Scientist: This site on an HPt domain-containing protein sets oily helical side chains among charged and polar ones. How does a binder bury the first kind without leaving the others short of water or partners? The starting point is a 94-residue minibinder.

Target: MIDIDALSARLGNNATIVEKILGIFTTQYDSGAPVFESAITSGNTEEIYHLAHSLKGALANMCADEDAAAAAELESAARSGEIPEAHLVSEMEARIRAINEQIHTHLG

Starting binder: SSSFSLSEEEWERIEREVRKVLREIKKEVEKFERKIKRLKEEGASKEELREAYEKFLEKVLKILFKFQGNYPNGEGFDEIIKMLIEMEEIVKSN

The two are predicted to dock like this:
């Protein structure tokens, strides 16, 4: 979950910057398809790494630290050349959906 | 199909891309600062200056999120945010 108060403080309490950053996240991660599905299906651990690393960075920048830690777990497995466990991927996808819903509610 | 591990060179390449993103953003900030100075000298209205700022802000934020896996984070992200806030202060000042 994004800590909206922490994010706002980090962004100088600038509502315009907050809203644009939230919107950019949904543009990238609320596309209608699961983020990791294609890479998991193809067994492409390099692509899984890139997706997890990018997601971890975006979540950390938006003050969603617990969700960033979940992405880091997928990143670590992929960096080792492993496909992350299915339940970890499923949980990450659920976190992404919850964050997208949080953003849509916030932007209203 | 085959699975493979990422090399240390590929991990290092990703980190270099983050530094490239930071450099690109700093260039945009410098360009915007010159633009605002010129617009103020030309007598641009507050509304015109604000519009220029919002276009600049959108461009910088798109660069910031341009590549999955290449986002600046931590101190790099905070540095970018400080620059964006400073540019808004310049837009508002006379």
């Amino acid at each position: 979950m994004i800590d909206i108060d922490a994010l706002s403080a980090r962004l100088g309490n600038n509502a315009t910057i907050v809203e644009k950053i939230l919107g950019i996240f949904t543009t990238q991660y609320d596309s209608g398809a699961p983020v990791f599905e294609s890479a998991i299906t193809s067994g492409n651990t390099e692509e899984i790494y890139h997706l997890a690393h990018s997601l971890k960075g975006a979540l950390a920048n938006m003050c969603a630290d617990e969700d960033a830690a979940a992405a880091a777990e997928l990143e670590s497995a992929a960096r080792s050349g492993e496909i992350p466990e299915a339940h970890l991927v499923s949980e990450m996808e659920a976190r992404i959906r919850a964050i997208n819903e949080q953003i849509h509610t916030h932007l209203g | 199909s085959s699975s493979f591990s990422l090399s240390e060179e590929e991990w290092e390449r990703i980190e270099r891309e983050v530094r490239k993103v930071l450099r690109e953003i700093k260039k945009e900030v410098e360009k915007f600062e010159r633009k605002i100075k010129r617009l103020k000298e030309e007598g641009a209205s507050k509304e015109e200056l604000r519009e220029a700022y919002e276009k600049f802000l959108e461009k910088v934020l798109k660069i910031l999120f341009k590549f999955q896996g290449n986002y600046p984070n931590g101190e790099g992200f905070d540095e970018i945010i400080k620059m964006l806030i400073e540019m808004e202060e310049i837009v508002k000042s006379n």

Colleague: All structures and binding effects here are inferred by computation, not observed. Binder Leu57, Leu61 and Phe65, on helix 2, lie along target Ile17, Lys20, Ile21 and Ile24. On helix 3, binder Phe77 and Ile81 cover target Leu11. Replacements are always in the binder, and carry forward only when a trial improves on the parent sequence, the best design so far.

Scientist: Do Y71V, F77Y and E88V make it a weaker binder?

Colleague: Yes, much weaker in prediction. Binder Phe77 rests against target Arg10, Leu11 and Asn61, Glu88 hydrogen-bonds to target Asn14, and loop Tyr71 grazes target Gly57. Valine cannot keep that hydrogen bond, and tyrosine's hydroxyl may be awkward to bury, but the variant has no reliable placement to check.

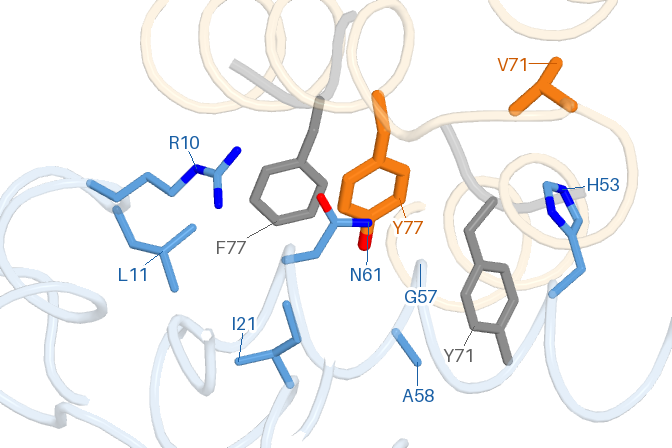
F77Y and Y71V near target Arg10, Leu11 and Asn61, with old side chains gray, new ones orange and target residues blue. Only one of the repeated predictions is pictured each time, with dashes for its possible hydrogen bonds; the text follows the consensus of the predictions, so the two can differ.

Scientist: Do R13N, Y53A and E54R improve binding, or are they a liability?

Colleague: A serious predicted liability. The original residues only brush target Glu46, Ile17 and Lys20, respectively, so contacts explain little. Alanine may remove support within the binder's fold.

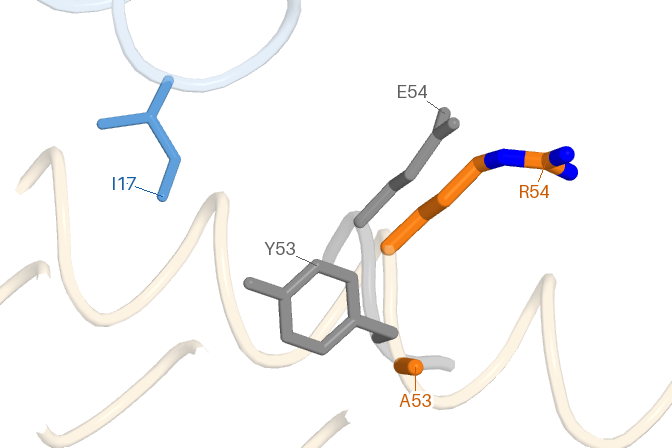
E54R and Y53A near target Ile17, superposed on the parent's pose.

Scientist: Does the E10S, W11R, L61W variant hold on more tightly?

Colleague: Seemingly not; its modelled grip loosens. Serine removes a like charge near target Glu46, but arginine puts a positive charge where binder Trp11 meets target Tyr49 and Arg79. Tryptophan may also crowd target Lys20 and Ile21.

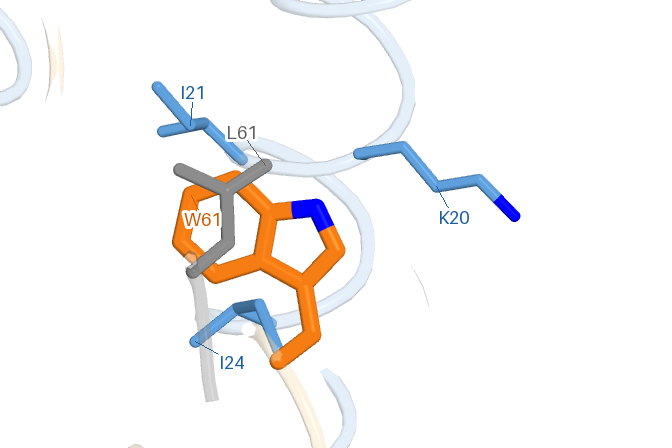
L61W beside target Lys20, Ile21 and Ile24.

Scientist: Is E54D with F65A and G69A a gain, a loss or neutral?

Colleague: A large predicted loss. Alanine cannot fill the space of binder Phe65 against target Ile21, Ile24 and Gln28. Binder Gly69 makes a backbone hydrogen bond to target His53, and an added methyl could strain that loop.

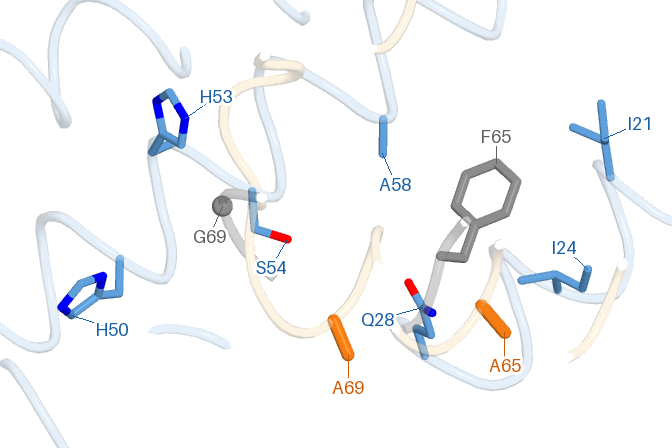
F65A and G69A near target Ile21, Ile24 and His53, superposed on the parent's pose.

Scientist: Do E54Q, F77N and I85F favour binding or disfavour it?

Colleague: They strongly disfavour it in the model. Small, polar asparagine probably cannot cover target Leu11 as binder Phe77 does, while the new ring at binder position 85 may lack room near target Gly12.

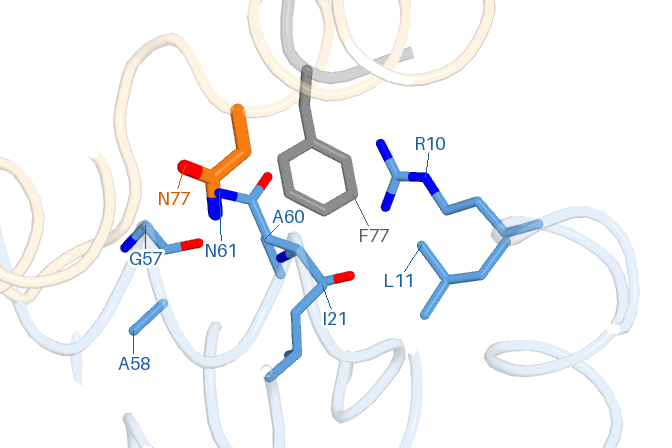
F77N near target Arg10, Leu11 and Asn61, superposed on the parent's pose.

Scientist: Would you keep the L6F, N70G, L84Q variant or drop it?

Colleague: Drop it; predicted binding suffers badly. Binder Leu6 leans on target Glu46, while Asn70 and Leu84 only skim target His53 and Ile17. Such modest contacts leave the size of the loss unexplained.

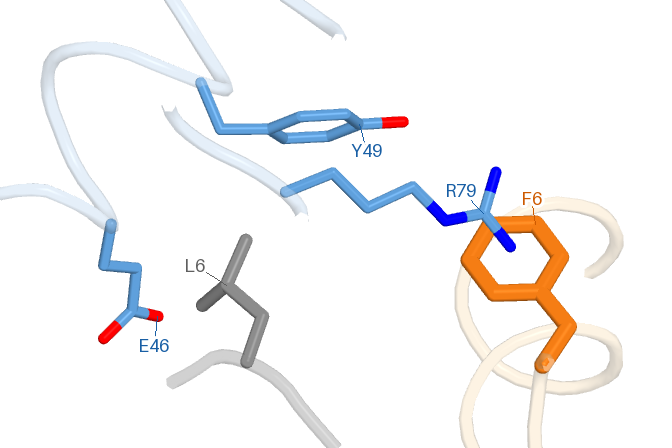
L6F near target Glu46, Tyr49 and Arg79, superposed on the parent's pose.

Scientist: Do E10L, L57F and F77N weaken the binder?

Colleague: Yes, greatly, by prediction. The binder again loses its Phe77 ring, and phenylalanine may be too bulky where Leu57 meets target Ile17 and Lys20. The effects cannot be separated.

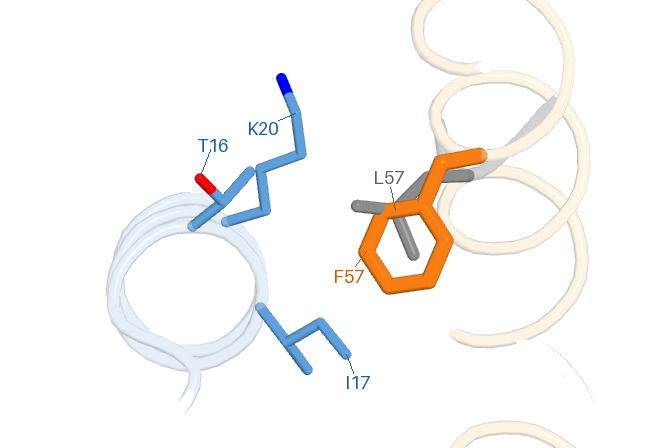
L57F near target Thr16, Ile17 and Lys20, superposed on the parent's pose.

Scientist: Are W11Y, F65Y and G69K an improvement or a liability?

Colleague: A major computed liability. Binder Tyr65 would bring a hydroxyl toward target Ile21 and Ile24, whose side chains offer no hydrogen bond. Losing glycine may also distort the binder loop beside target His53.

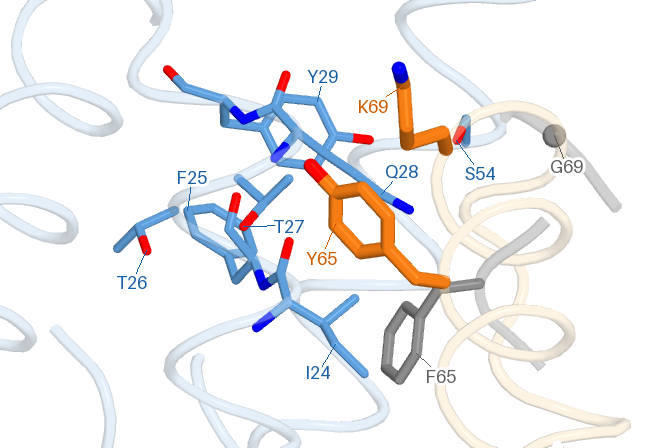
F65Y and G69K near target Ile24, Gln28 and Ser54, superposed on the parent's pose.

Scientist: Do E54D, L57P and F67R tighten the hold?

Colleague: Seemingly not; the predicted hold loosens. Proline lacks the backbone hydrogen a helix needs, so it may disrupt binder helix 2 opposite target Ile17 and Lys20. Binder Phe67 has no lasting target contact, so its replacement might act through the fold.

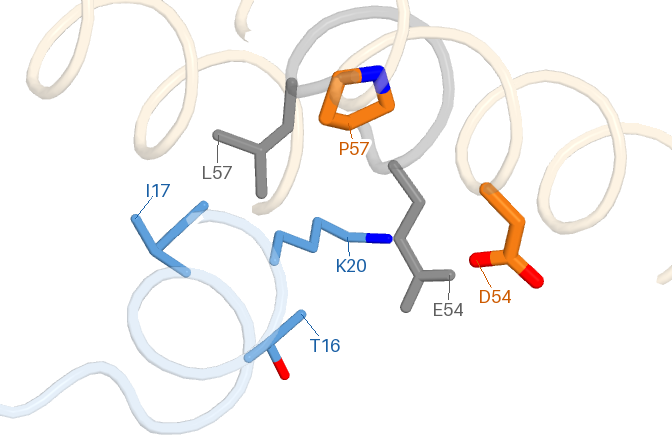
L57P and E54D beside target Thr16, Ile17 and Lys20.

Scientist: How would you label R50Q, E51K and L57V: gain, loss or neutral?

Colleague: A large predicted gain, and all three enter the parent sequence. Binder Gln50 keeps arginine's hydrogen bond to target Thr16, and position 51 still makes no consistent contact. Binder Val57 retains target Ile17 and Lys20 and adds Thr16. Binder Tyr53 and Glu54 now also settle against that threonine, and Tyr53 hydrogen-bonds to target Asn14. Shorter side chains may let the helix sit closer, though no single replacement can take the credit.

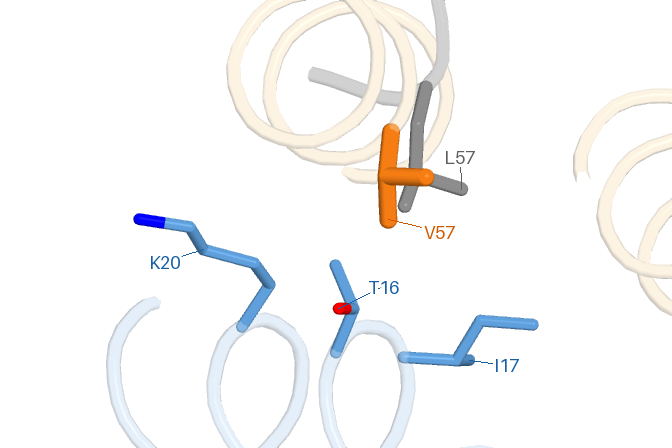
L57V beside target Thr16, Ile17 and Lys20.

Scientist: On that parent, do V57S, Q68E and F77E favour binding or disfavour it?

Colleague: The prediction heavily disfavours them. Serine gives up valine's nonpolar surface against target Ile17. Binder Glu77 might seem a partner for target Arg10, but it would put charge where the ring covers target Leu11 and Ile21.

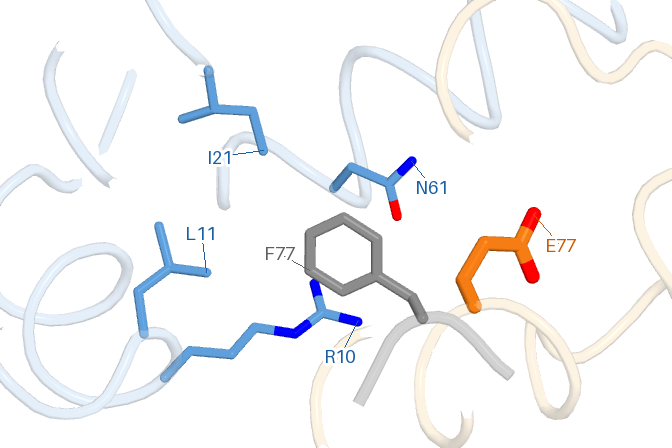
F77E beside target Arg10, Leu11, Ile21 and Asn61.

Scientist: Keep or drop S1W, L61Y and F65H?

Colleague: Drop them; expected binding falls sharply, and the binder sits differently. Binder Leu61 spans target Lys20, Ile21 and Ile24, whereas Tyr61 reaches only Ile24. Binder His65 loses phenylalanine's contacts, and position 1 stays out of the interface. More polar rings seem ill suited to this oily patch.

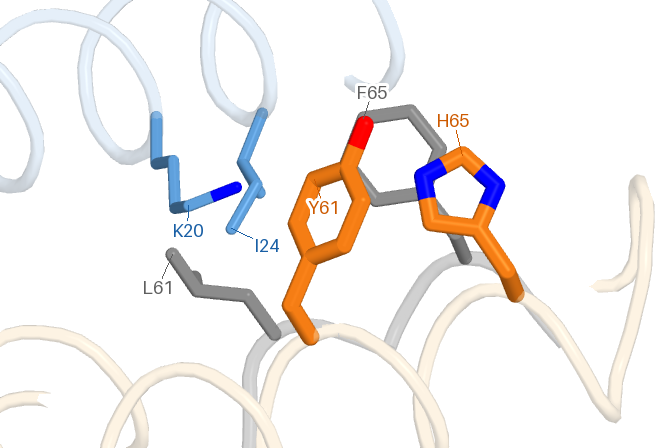
L61Y and F65H near target Lys20 and Ile24, with the parent superposed on the variant's pose.

Scientist: Do L61V, F65L and F77L make a weaker binder?

Colleague: Yes, far weaker as modelled, with no dependable bound arrangement. All three original residues touch target Ile21, and all three replacements are smaller but still nonpolar. That suggests reach and shape matter as well as oiliness.

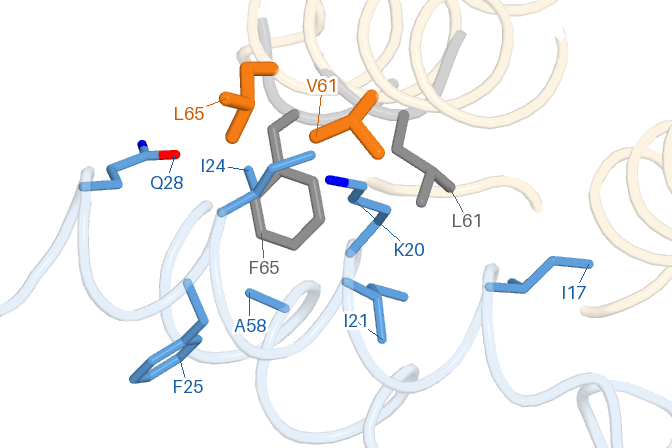
F65L and L61V near target Lys20, Ile21 and Ile24, superposed on the parent's pose.

Scientist: Do E54K, K62F and Q68N help, or are they a liability?

Colleague: A predicted liability. Binder Lys54 still meets target Thr16, but the salt bridge from binder Glu58 to target Lys20 disappears, perhaps because of the added positive charge. Binder Phe62 touches target Ile24 less than lysine does, and Asn68 loses light contacts with target Gln28 and Ala58.

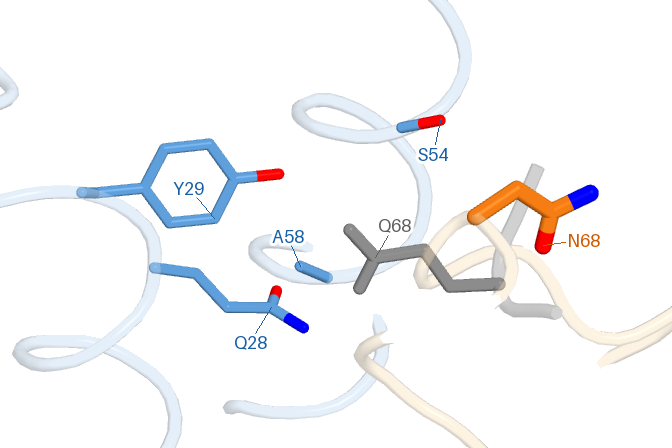
Q68N near target Gln28, Ser54 and Ala58.

Scientist: Does the L6K, L61E, L84M variant grip more tightly?

Colleague: Seemingly not; its computed grip slackens and its placement shifts. Binder Glu61 keeps only target Ile24, while position 84 moves from target Ile17 to Ile21 and Ile24. The cost of burying a carboxylate could drive that rearrangement.

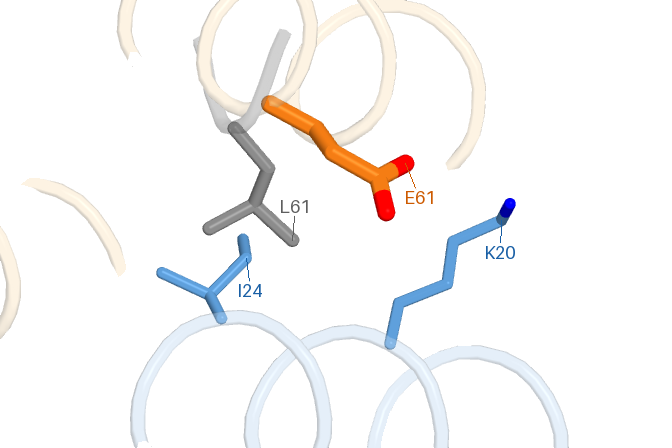
L61E near target Lys20 and Ile24, with the parent superposed on the variant's pose.

Scientist: Gain, loss or neutral for L6W, F65M and I81F?

Colleague: A large modelled loss. Binder Met65 keeps target Ile24 but loses Ile21 and Phe25. Binder Phe81 adds target Ile21, and Ile85 closes on target Leu11, yet binder Phe77 loses target Arg10, Leu11 and Ile21. The new ring may displace its neighbour.

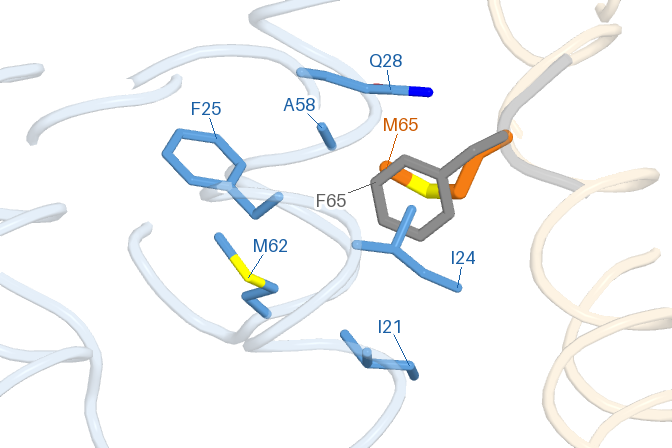
F65M near target Ile21, Ile24 and Phe25.

Scientist: Do E10R, N73K and D78S favour binding or disfavour it?

Colleague: They are predicted to disfavour it strongly. Serine cannot keep binder Asp78's salt bridge to target Arg10. All three replacements also make the binder more positive, which may repel the site's arginines.

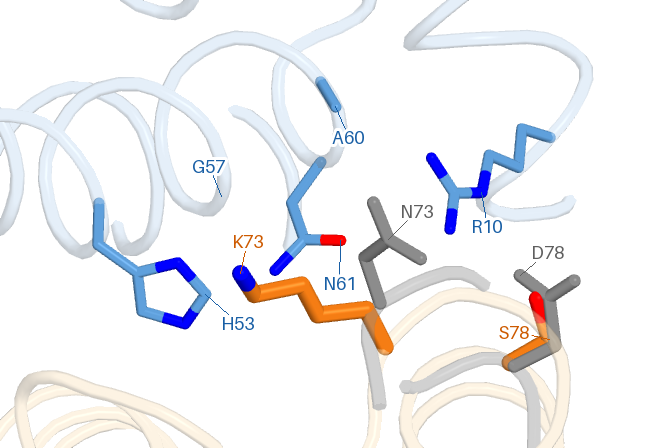
N73K and D78S near target Arg10 and Asn61.

Scientist: Would you keep or drop E17D, I85N and E88H?

Colleague: Keep them; predicted binding improves. Where binder Ile85 only grazes the surface, Asn85 hydrogen-bonds to target Asn14 and the backbone of target Leu11. Binder His88 preserves glutamate's hydrogen bond to target Asn14 and also rests against it, while binder position 17 remains outside the interface. Polar partners seem to suit this edge, though the replacements are not tested separately.

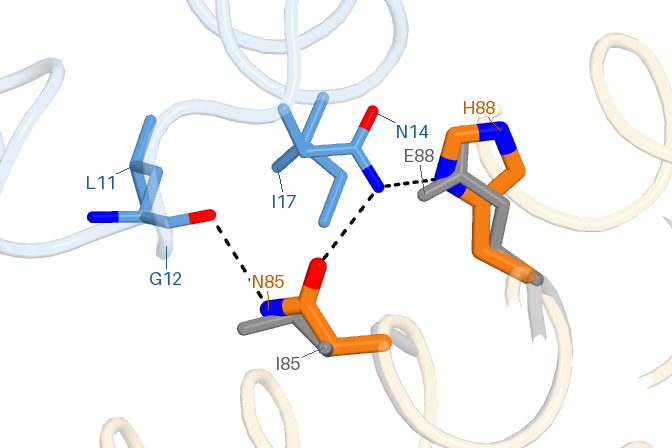
I85N and E88H beside target Leu11, Gly12 and Asn14.

Scientist: Which design is best overall?

Colleague: The one carrying R50Q, E51K, L57V, E17D, I85N and E88H. It is predicted to bind far better than the start, with a confidently modelled interface.

Final binder: SSSFSLSEEEWERIERDVRKVLREIKKEVEKFERKIKRLKEEGASKEELQKAYEKFVEKVLKILFKFQGNYPNGEGFDEIIKMLNEMHEIVKSN

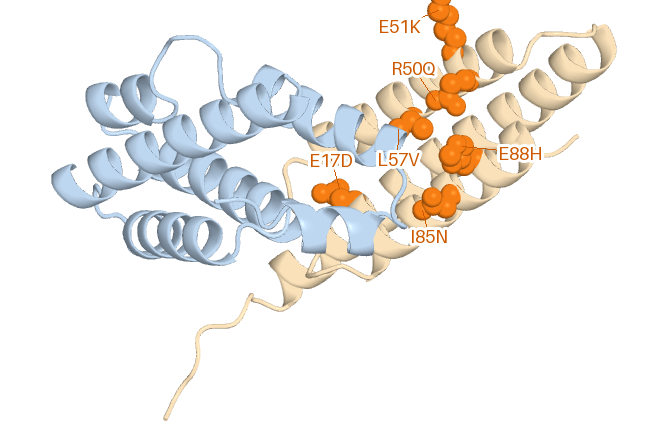
The final complex, with the target pale blue, the binder pale orange and side chains that differ from the start as orange spheres.

Scientist: So what does this target want from a binder?

Colleague: Because the replacements come in groups, each position's needs are inferences. The predictions favour a fitted nonpolar centre: binder Val57, Leu61 and Phe65 along target Ile17, Ile21 and Ile24, with binder Phe77 and Ile81 over target Leu11. Around it, they favour hydrogen bonds from binder Gln50 to target Thr16 and from binder Tyr53, Asn85 and His88 to target Asn14, with acidic binder Glu58 and Asp78 facing target Lys20 and Arg10.

They argue against polar or smaller side chains at binder positions 61, 65 and 77, extra bulk at 57, 61 and 81, proline in helix 2, replacing loop Gly69, and added positive charge near the two central salt bridges.